Designing a nanobody against Cmr5

A binder for this site on Cmr5, a CRISPR type III-B protein from Thermoanaerobacteraceae, faces mixed chemistry. The largely helical surface sets aromatic rings and methionines, which favor burial, among lysines, arginines and glutamates, which favor water. Here a 117-residue nanobody is varied against it, and each variant is compared with the best design so far, called the parent. All structures and binding effects are model predictions, so experiments might show something different.

Target sequence: MSDRESIKTTANDRAKFAYECVKKVCENQDEEFRKNYKSYSKKLMAMIKINGFGATLAFMKGSFQKKGGKAYKELYNNIDTWLKLRSCPVSSFYNNAEGRDMVEKVLSLESDSYRVITKEVMEFINWIRRFAEGMIMDD

Starting nanobody: EVQLVESGGGLVQPGGSLTLSCAASGFTSSNYDKAWYRQAPGKKRELVAYILPDGIAYYMKSVKGRFTISRDNAKNSVYLQMNSLRAEDTAVYYCAAVDNEIIKKYWGQGTLVTVSS

The predicted pose of the binder on its target:
């Protein structure tokens, strides 16, 4: 597989998984959950840029039991699952990280691995928010 | 101001074919996702097909293999080729575009497709 084809295949896999994540949300009958998922997916990009990935994950996890927490939990799990998949370019760093949970794993990373994983998550969340906007109806 | 105008709707017999077109204006780039939705009488609007700027496309299960979404970025246009039409495809079809920078969706006004004998 050429370098150009490998790069295109990785980008396609990221978008494809994001599409499947949002499609699952669209099939959920809970309108509030769908609206919150869409809204929160847009906010995550800014939160990561401003507060950092680790702090954003801690905030999301702290919100699981609050109003709207199901949508934060879904987004959290979408990110975790993507980072574990073989098609994710940083999965070896993530799967080998110490910790039982994503926030623990991310906080255990040395700075180079943390930076690379953060960049990958931002690429993935960008697809999530694009598909969420395009696919989730406001009504 | 962004505007989306659908055309190509009409009456067609079951098993027939129809091509919908959507012309966009007010866009300054081709960096938009495009999509077709439909709303059957008494039902909620639902996604039919979705296409990325590079042409990668996604389809709802019931239309996969029968419908093809395509785009012409030079003309800011998106198309839906509908083959093997069925009565349940009867709906108002809406064009949509998603701005990939600000993450905002824009709607067209819709075009009616009726599949009937």
């Amino acid at each position: 597989m050429s370098d150009r084809e490998s790069i295109k295949t990785t980008a396609n896999d990221r978008a494809k998984f994001a599409y499947e994540c949002v499609k699952k949300v669209c099939e959920n009958q809970d309108e509030e959950f769908r609206k919150n998922y869409k809204s929160y997916s847009k906010k995550l990009m800014a939160m990561i840029k401003i507060n950092g990935f680790g702090a954003t994950l801690a905030f999301m996890k702290g919100s699981f039991q609050k109003k709207g927490g199901k949508a934060y939990k879904e987004l959290y799990n979408n990110i975790d699952t993507w980072l574990k998949l073989r098609s994710c370019p940083v999965s070896s760093f993530y799967n080998n990280a110490e910790g039982r949970d994503m926030v623990e794993k991310v906080l255990s990373l040395e700075s180079d691995s943390y930076r690379v994983i953060t960049k990958e998550v931002m690429e993935f969340i960008n697809w999530i928010r694009r598909f969420a906007e395009g696919m989730i109806m406001d009504d | 101001e962004v505007q989306l105008v659908e055309s190509g709707g009409g009456l067609v017999q079951p098993g027939g074919s129809l091509t919908l077109s959507c012309a966009a204006s007010g866009f300054t780039s081709s960096n938009y996702d495009k999509a077709w939705y439909r709303q059957a009488p008494g039902k909620k609007r639902e996604l039919v097909a979705y296409i990325l700027p590079d042409g990668i496309a996604y389809y709802m299960k019931s239309v996969k293999g029968r419908f093809t979404i395509s785009r012409d970025n030079a003309k800011n246009s998106v198309y839906l080729q509908m083959n093997s039409l069925r009565a349940e495809d009867t709906a108002v079809y809406y064009c949509a575009a998603v701005d990939n920078e600000i993450i905002k969706k824009y709607w067209g006004q819709g075009t009616l497709v009726t599949v009937s004998s």

Residues are numbered sequentially along each chain, without an antibody scheme. At the start, the binder's CDR2 loop covers the area around target Phe131, CDR3 lies along target Arg130 and Glu133, and the framework meets target Met135 and Met137.

1. Problem: Is I103Y an upgrade over the parent for binding? Solution: No, it's a large predicted downgrade. In the parent, CDR3's Ile103 nestles against target Lys42, Arg129, Arg130 and Glu133. With tyrosine, the nanobody cannot be placed reliably, perhaps because the ring is too bulky for that space.

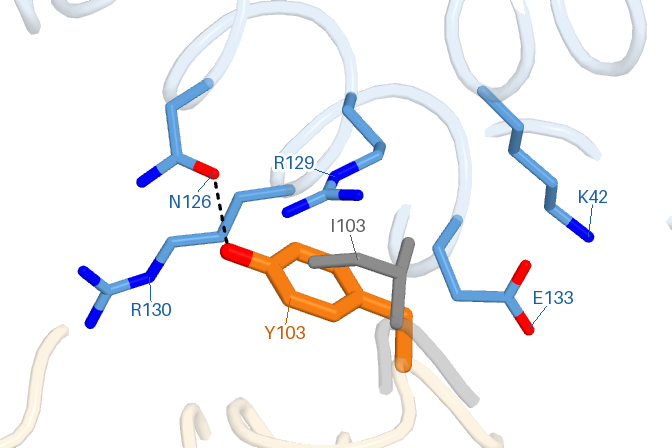
I103Y near target Lys42, Arg129 and Glu133, with the old side chain gray, the new one orange and target residues blue. In every panel, a dashed line is a polar contact in that particular model; the discussion ignores those that don't recur across predictions.

2. Problem: What verdict describes the binding consequence of I103L/K105R? Solution: Decline, predicted to be steep. Binder Lys105 in CDR3 forms backbone-mediated hydrogen bonds with target Glu133 and rests against Gly134. Both substitutions conserve chemical character, yet no dependable complex emerges, suggesting that shape matters at one or both positions.

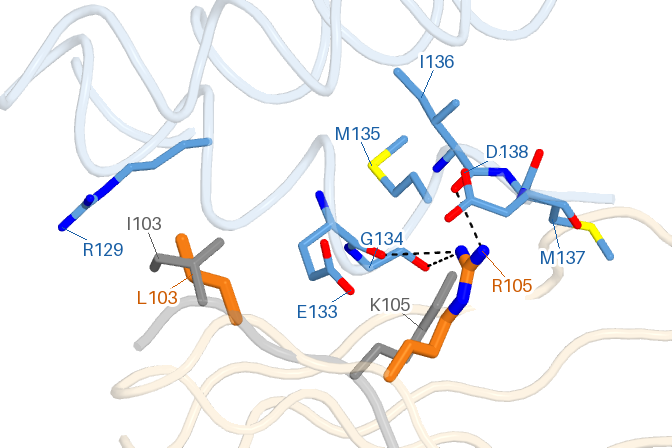
I103L/K105R with target Arg129, Glu133 and Gly134.

3. Problem: Can the L52I variant out-bind the parent? Solution: No, it's predicted to tie. Either side chain at this CDR2 position contacts target Trp127 and Phe131, so these rings seem to accept either branching pattern. Leucine stays.

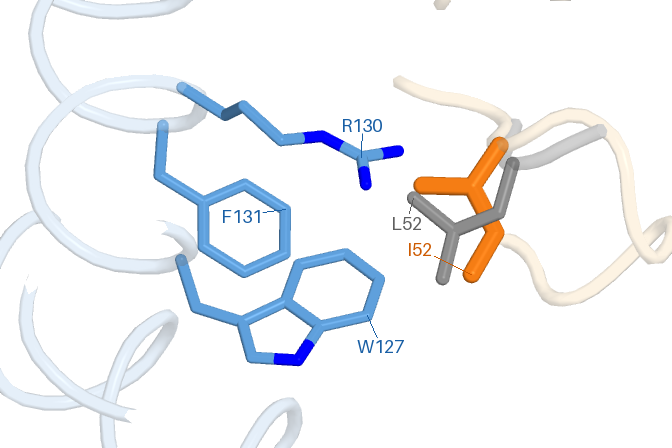
L52I beside target Trp127, Arg130 and Phe131.

4. Problem: Assume Y59K/K104R is introduced. Is binding predicted to drop? Solution: No, it's predicted to stay level. Before and after, binder position 59 only grazes target Tyr19, as position 104 does target Glu133, which may explain the indifference. Binder Asp33 gains packing against target Arg130 without evident benefit, and the parent is kept.

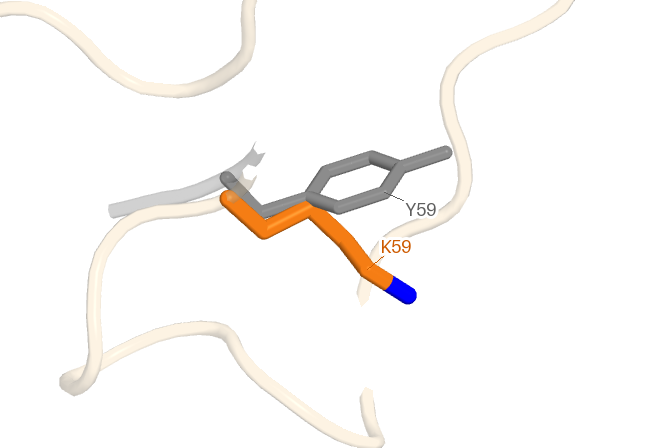
Y59K, with no target residue near enough to draw.

5. Problem: Is I56Y/K105H an upgrade over the parent? Solution: No, the prediction is a severe downgrade. Binder Ile56 in CDR2 merely brushes target Asn12, whereas binder Lys105 hydrogen-bonds to target Glu133. The variant has no trustworthy placement. Losing the lysine is the likelier cause, though the pair cannot be separated.

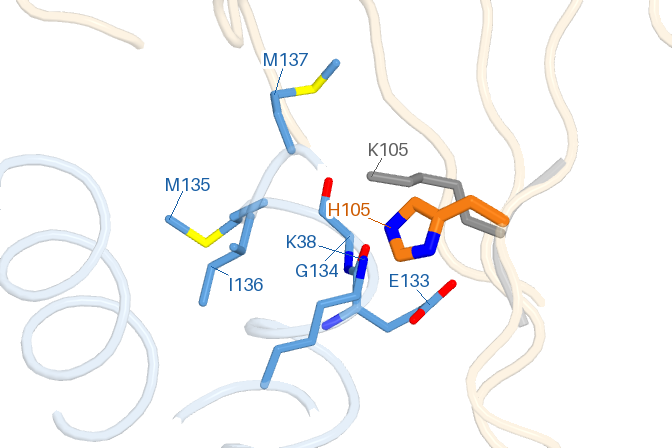
K105H laid onto the parent's pose, near target Lys38, Glu133 and Gly134.

6. Problem: What does I56T/N100D do to binding? Solution: Decline, and a large one in the model. The parent's Asn100 in CDR3 touches and hydrogen-bonds to target Arg130. Aspartate might seem a natural partner for arginine, but with threonine also introduced at the interface's edge, the binding arrangement becomes uncertain. The contacts don't explain why.

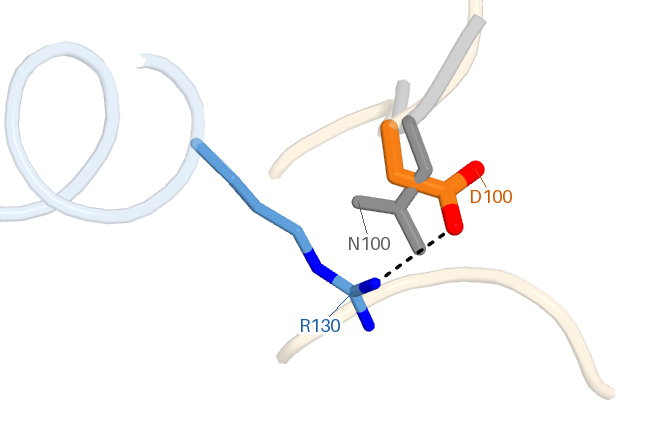
N100D beside target Arg130.

7. Problem: Can Y50I/I56H out-bind the parent? Solution: No, it's expected to fall short. Binder Tyr50 in CDR2 spans target Phe131, Gly134 and Met135, a surface that isoleucine may be too small to cover. The variant's position on the target is unclear, and the peripheral histidine could also contribute.

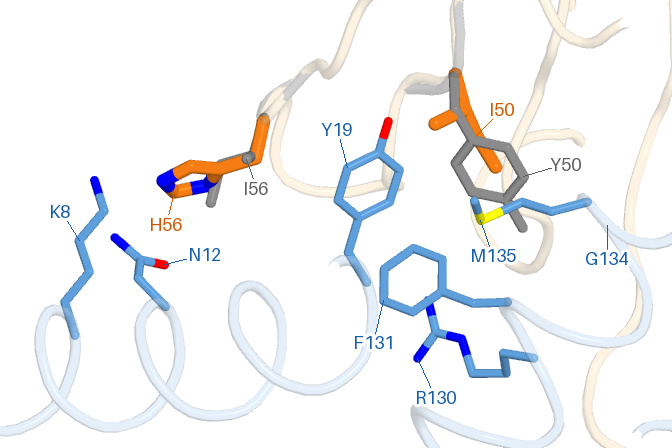
Y50I/I56H laid onto the parent's pose, with target Asn12, Phe131 and Met135.

8. Problem: Suppose D33I/K105H is introduced. Is binding predicted to drop? Solution: Yes, it's predicted to drop sharply. Isoleucine cannot keep the salt bridge from binder Asp33 in CDR1 to target Arg130, and histidine replaces the lysine lying along target Glu133. Either change could explain why no convincing complex appears.

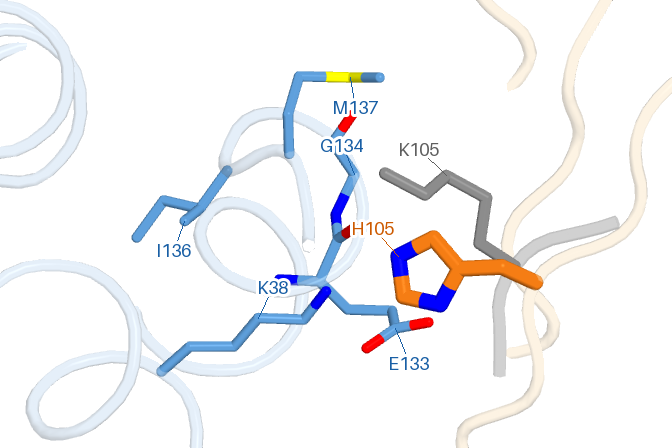
K105H superimposed on the parent's pose, near target Lys38, Glu133 and Met137.

9. Problem: Is K34M/N100L an upgrade over the parent? Solution: Yes, it's a predicted upgrade. Binder Leu100 keeps contact with target Arg130 but gives up asparagine's hydrogen bond, so that bond appears dispensable. Binder position 34 in CDR1 makes no consistent target contact with either side chain, though methionine could help indirectly. Both substitutions enter the new parent.

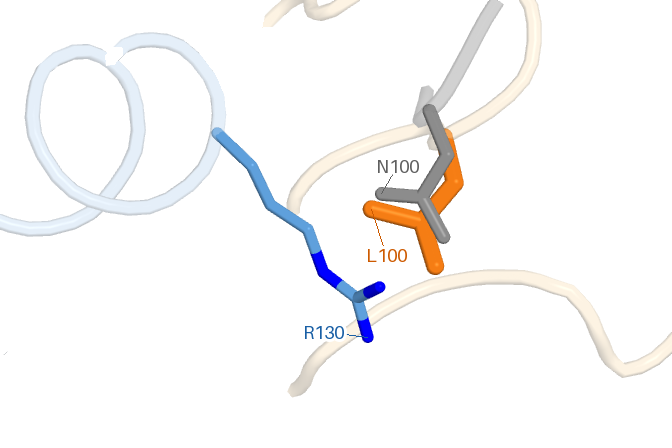
N100L beside target Arg130.

10. Problem: Which word sums up the effect of I56G/E101A on binding? Solution: Decline, by prediction. Glycine loses binder Ile56's faint contact with target Asn12, while CDR3 position 101 has no lasting contact before or after. So little change explains the result poorly, although altered loop flexibility or charge might matter. Neither substitution is kept.

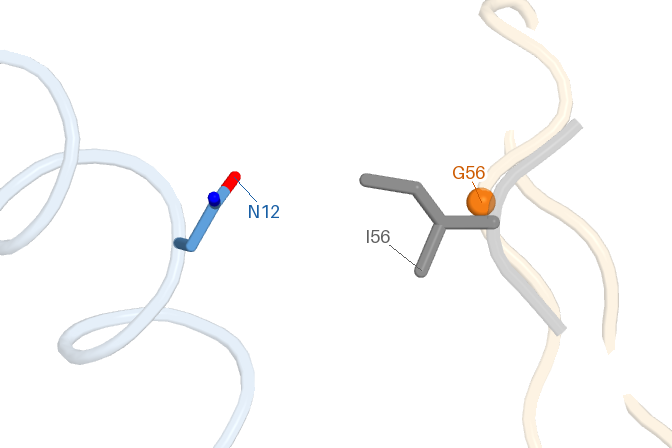
I56G near target Asn12.

11. Problem: Can L100A out-bind the parent? Solution: Yes, the model says it can. Binder Ala100 still sits against target Arg130, as leucine does. The partner is unchanged, but a methyl group may leave the arginine more room. Alanine is carried forward.

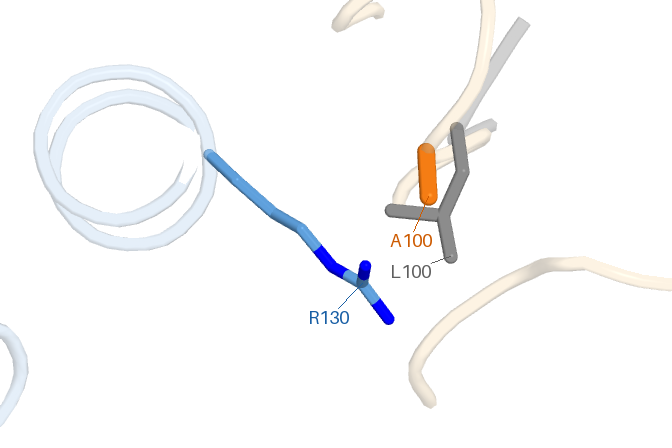
L100A beside target Arg130.

12. Problem: Assume Y50F is introduced. Is binding predicted to drop? Solution: Yes, a large drop is predicted. Binder Phe50 retains target Phe131 but loses Gly134 and Met135, and binder Lys105 also loses its contact with target Gly134. Only a hydroxyl is removed, so that group may help seat this part of the interface. Tyrosine stays.

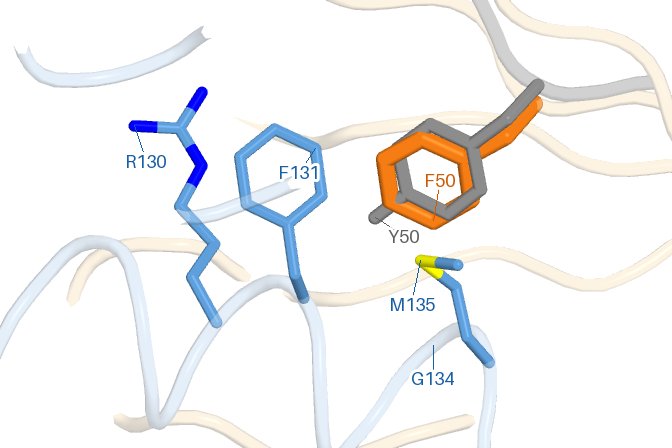
Y50F with target Phe131, Gly134 and Met135.

13. Problem: Is L52W/I103R an upgrade over the parent? Solution: No, it's a major computed downgrade. Binder Leu52 meets target Trp127 and Phe131, while binder Ile103 lies against target Arg129, Arg130 and Glu133. The variant finds no reliable fit. Tryptophan may crowd the rings, or the new arginine may be repelled by the target's arginines.

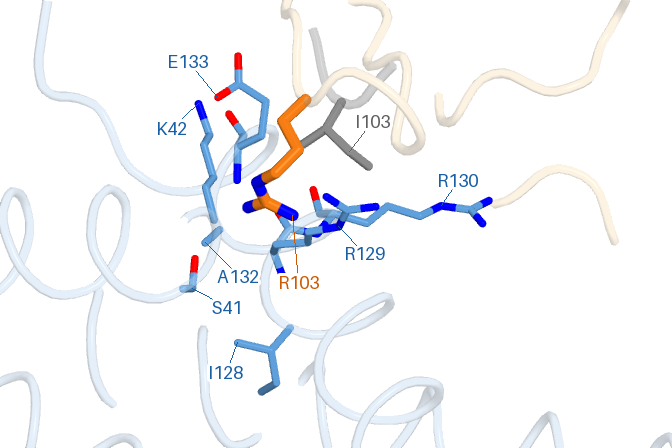
I103R laid onto the parent's pose, among target Lys42, Arg129, Arg130 and Glu133.

14. Problem: What is the binding consequence of A100W/K105H? Solution: Decline, modelled as severe. A bulky ring replaces the alanine beside target Arg130, and the lysine that bonds to target Glu133 is again removed. The resulting complex is too uncertain to read, and either substitution could be responsible.

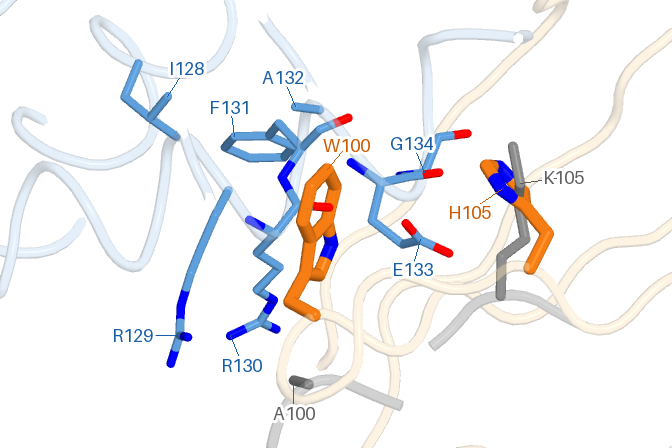
A100W/K105H laid onto the parent's pose, with target Arg130, Glu133 and Gly134.

15. Problem: Can I56T/Y58W out-bind the parent? Solution: Yes, it's predicted to. In CDR2, Trp58 keeps tyrosine's contacts with target Tyr19 and Phe131 and also reaches Lys16, while binder Thr56 gives up the light touch on target Asn12. The broader ring plausibly supplies the gain, though it is never tested alone. Both substitutions are carried forward.

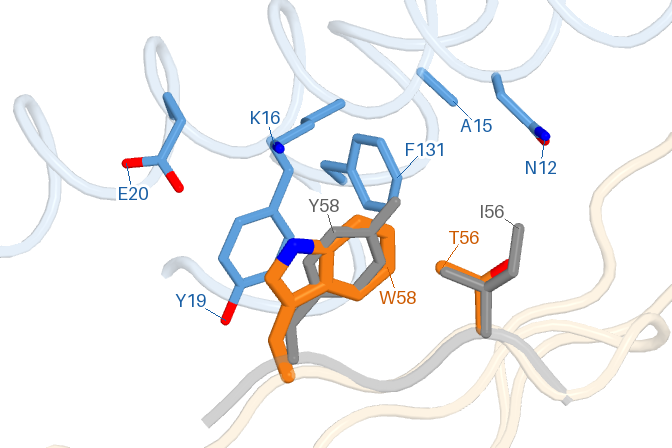
I56T/Y58W with target Asn12, Lys16, Tyr19 and Phe131.

16. Problem: Suppose L52P is introduced. Is binding predicted to drop? Solution: Yes, it's predicted to fall steeply. Proline replaces the leucine resting on target Trp127 and Phe131, and the nanobody no longer has a well-defined placement. Its shorter reach or its constraint on the CDR2 backbone may be the cause.

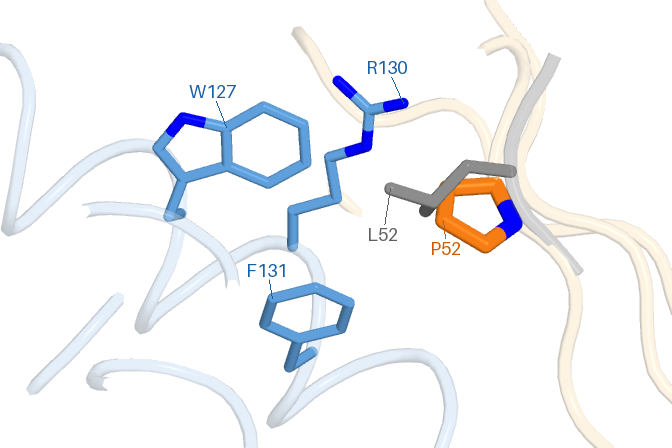
L52P laid onto the parent's pose, beside target Trp127, Arg130 and Phe131.

The best design overall is variant 15, which carries K34M/I56T/Y58W/N100A. It is predicted to bind far better than the starting nanobody, and its interface is modelled with confidence.

Final nanobody: EVQLVESGGGLVQPGGSLTLSCAASGFTSSNYDMAWYRQAPGKKRELVAYILPDGTAWYMKSVKGRFTISRDNAKNSVYLQMNSLRAEDTAVYYCAAVDAEIIKKYWGQGTLVTVSS

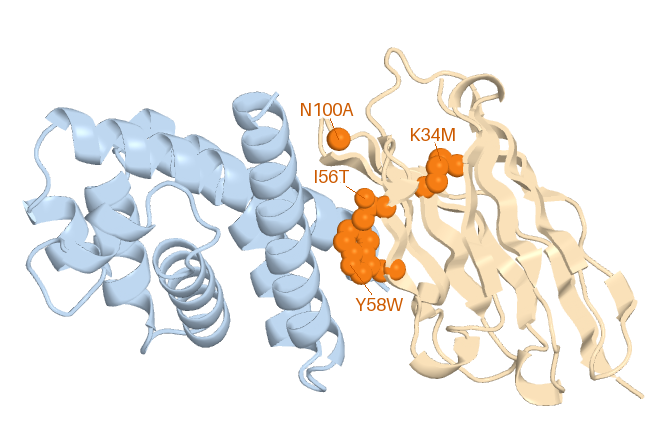
The final complex, with the target pale blue, the binder pale orange and side chains that differ from the start as orange spheres.

What does Cmr5 want from a binder? Around target Phe131, the predictions favor a largely hydrophobic CDR2 surface: tyrosine with its hydroxyl at position 50, leucine or isoleucine at 52, and tryptophan at 58, tested together with threonine at 56. At target Arg130, they favor a small alanine at binder position 100, alongside the salt bridge from binder Asp33. Along target Glu133, they favor keeping the binder's Ile103 and Lys105, although Lys105, like Asp33, is only ever replaced alongside another residue. The framework's Tyr37, Arg45, Leu47 and Trp107 cover the target stretch from Gly134 to Met137 and remain untested.

The predictions argue against phenylalanine at binder position 50, proline at 52 and tyrosine at 103. More tentatively, since the evidence comes from paired substitutions, they discourage aspartate or tryptophan at 100, leucine or arginine at 103, and histidine or arginine at 105.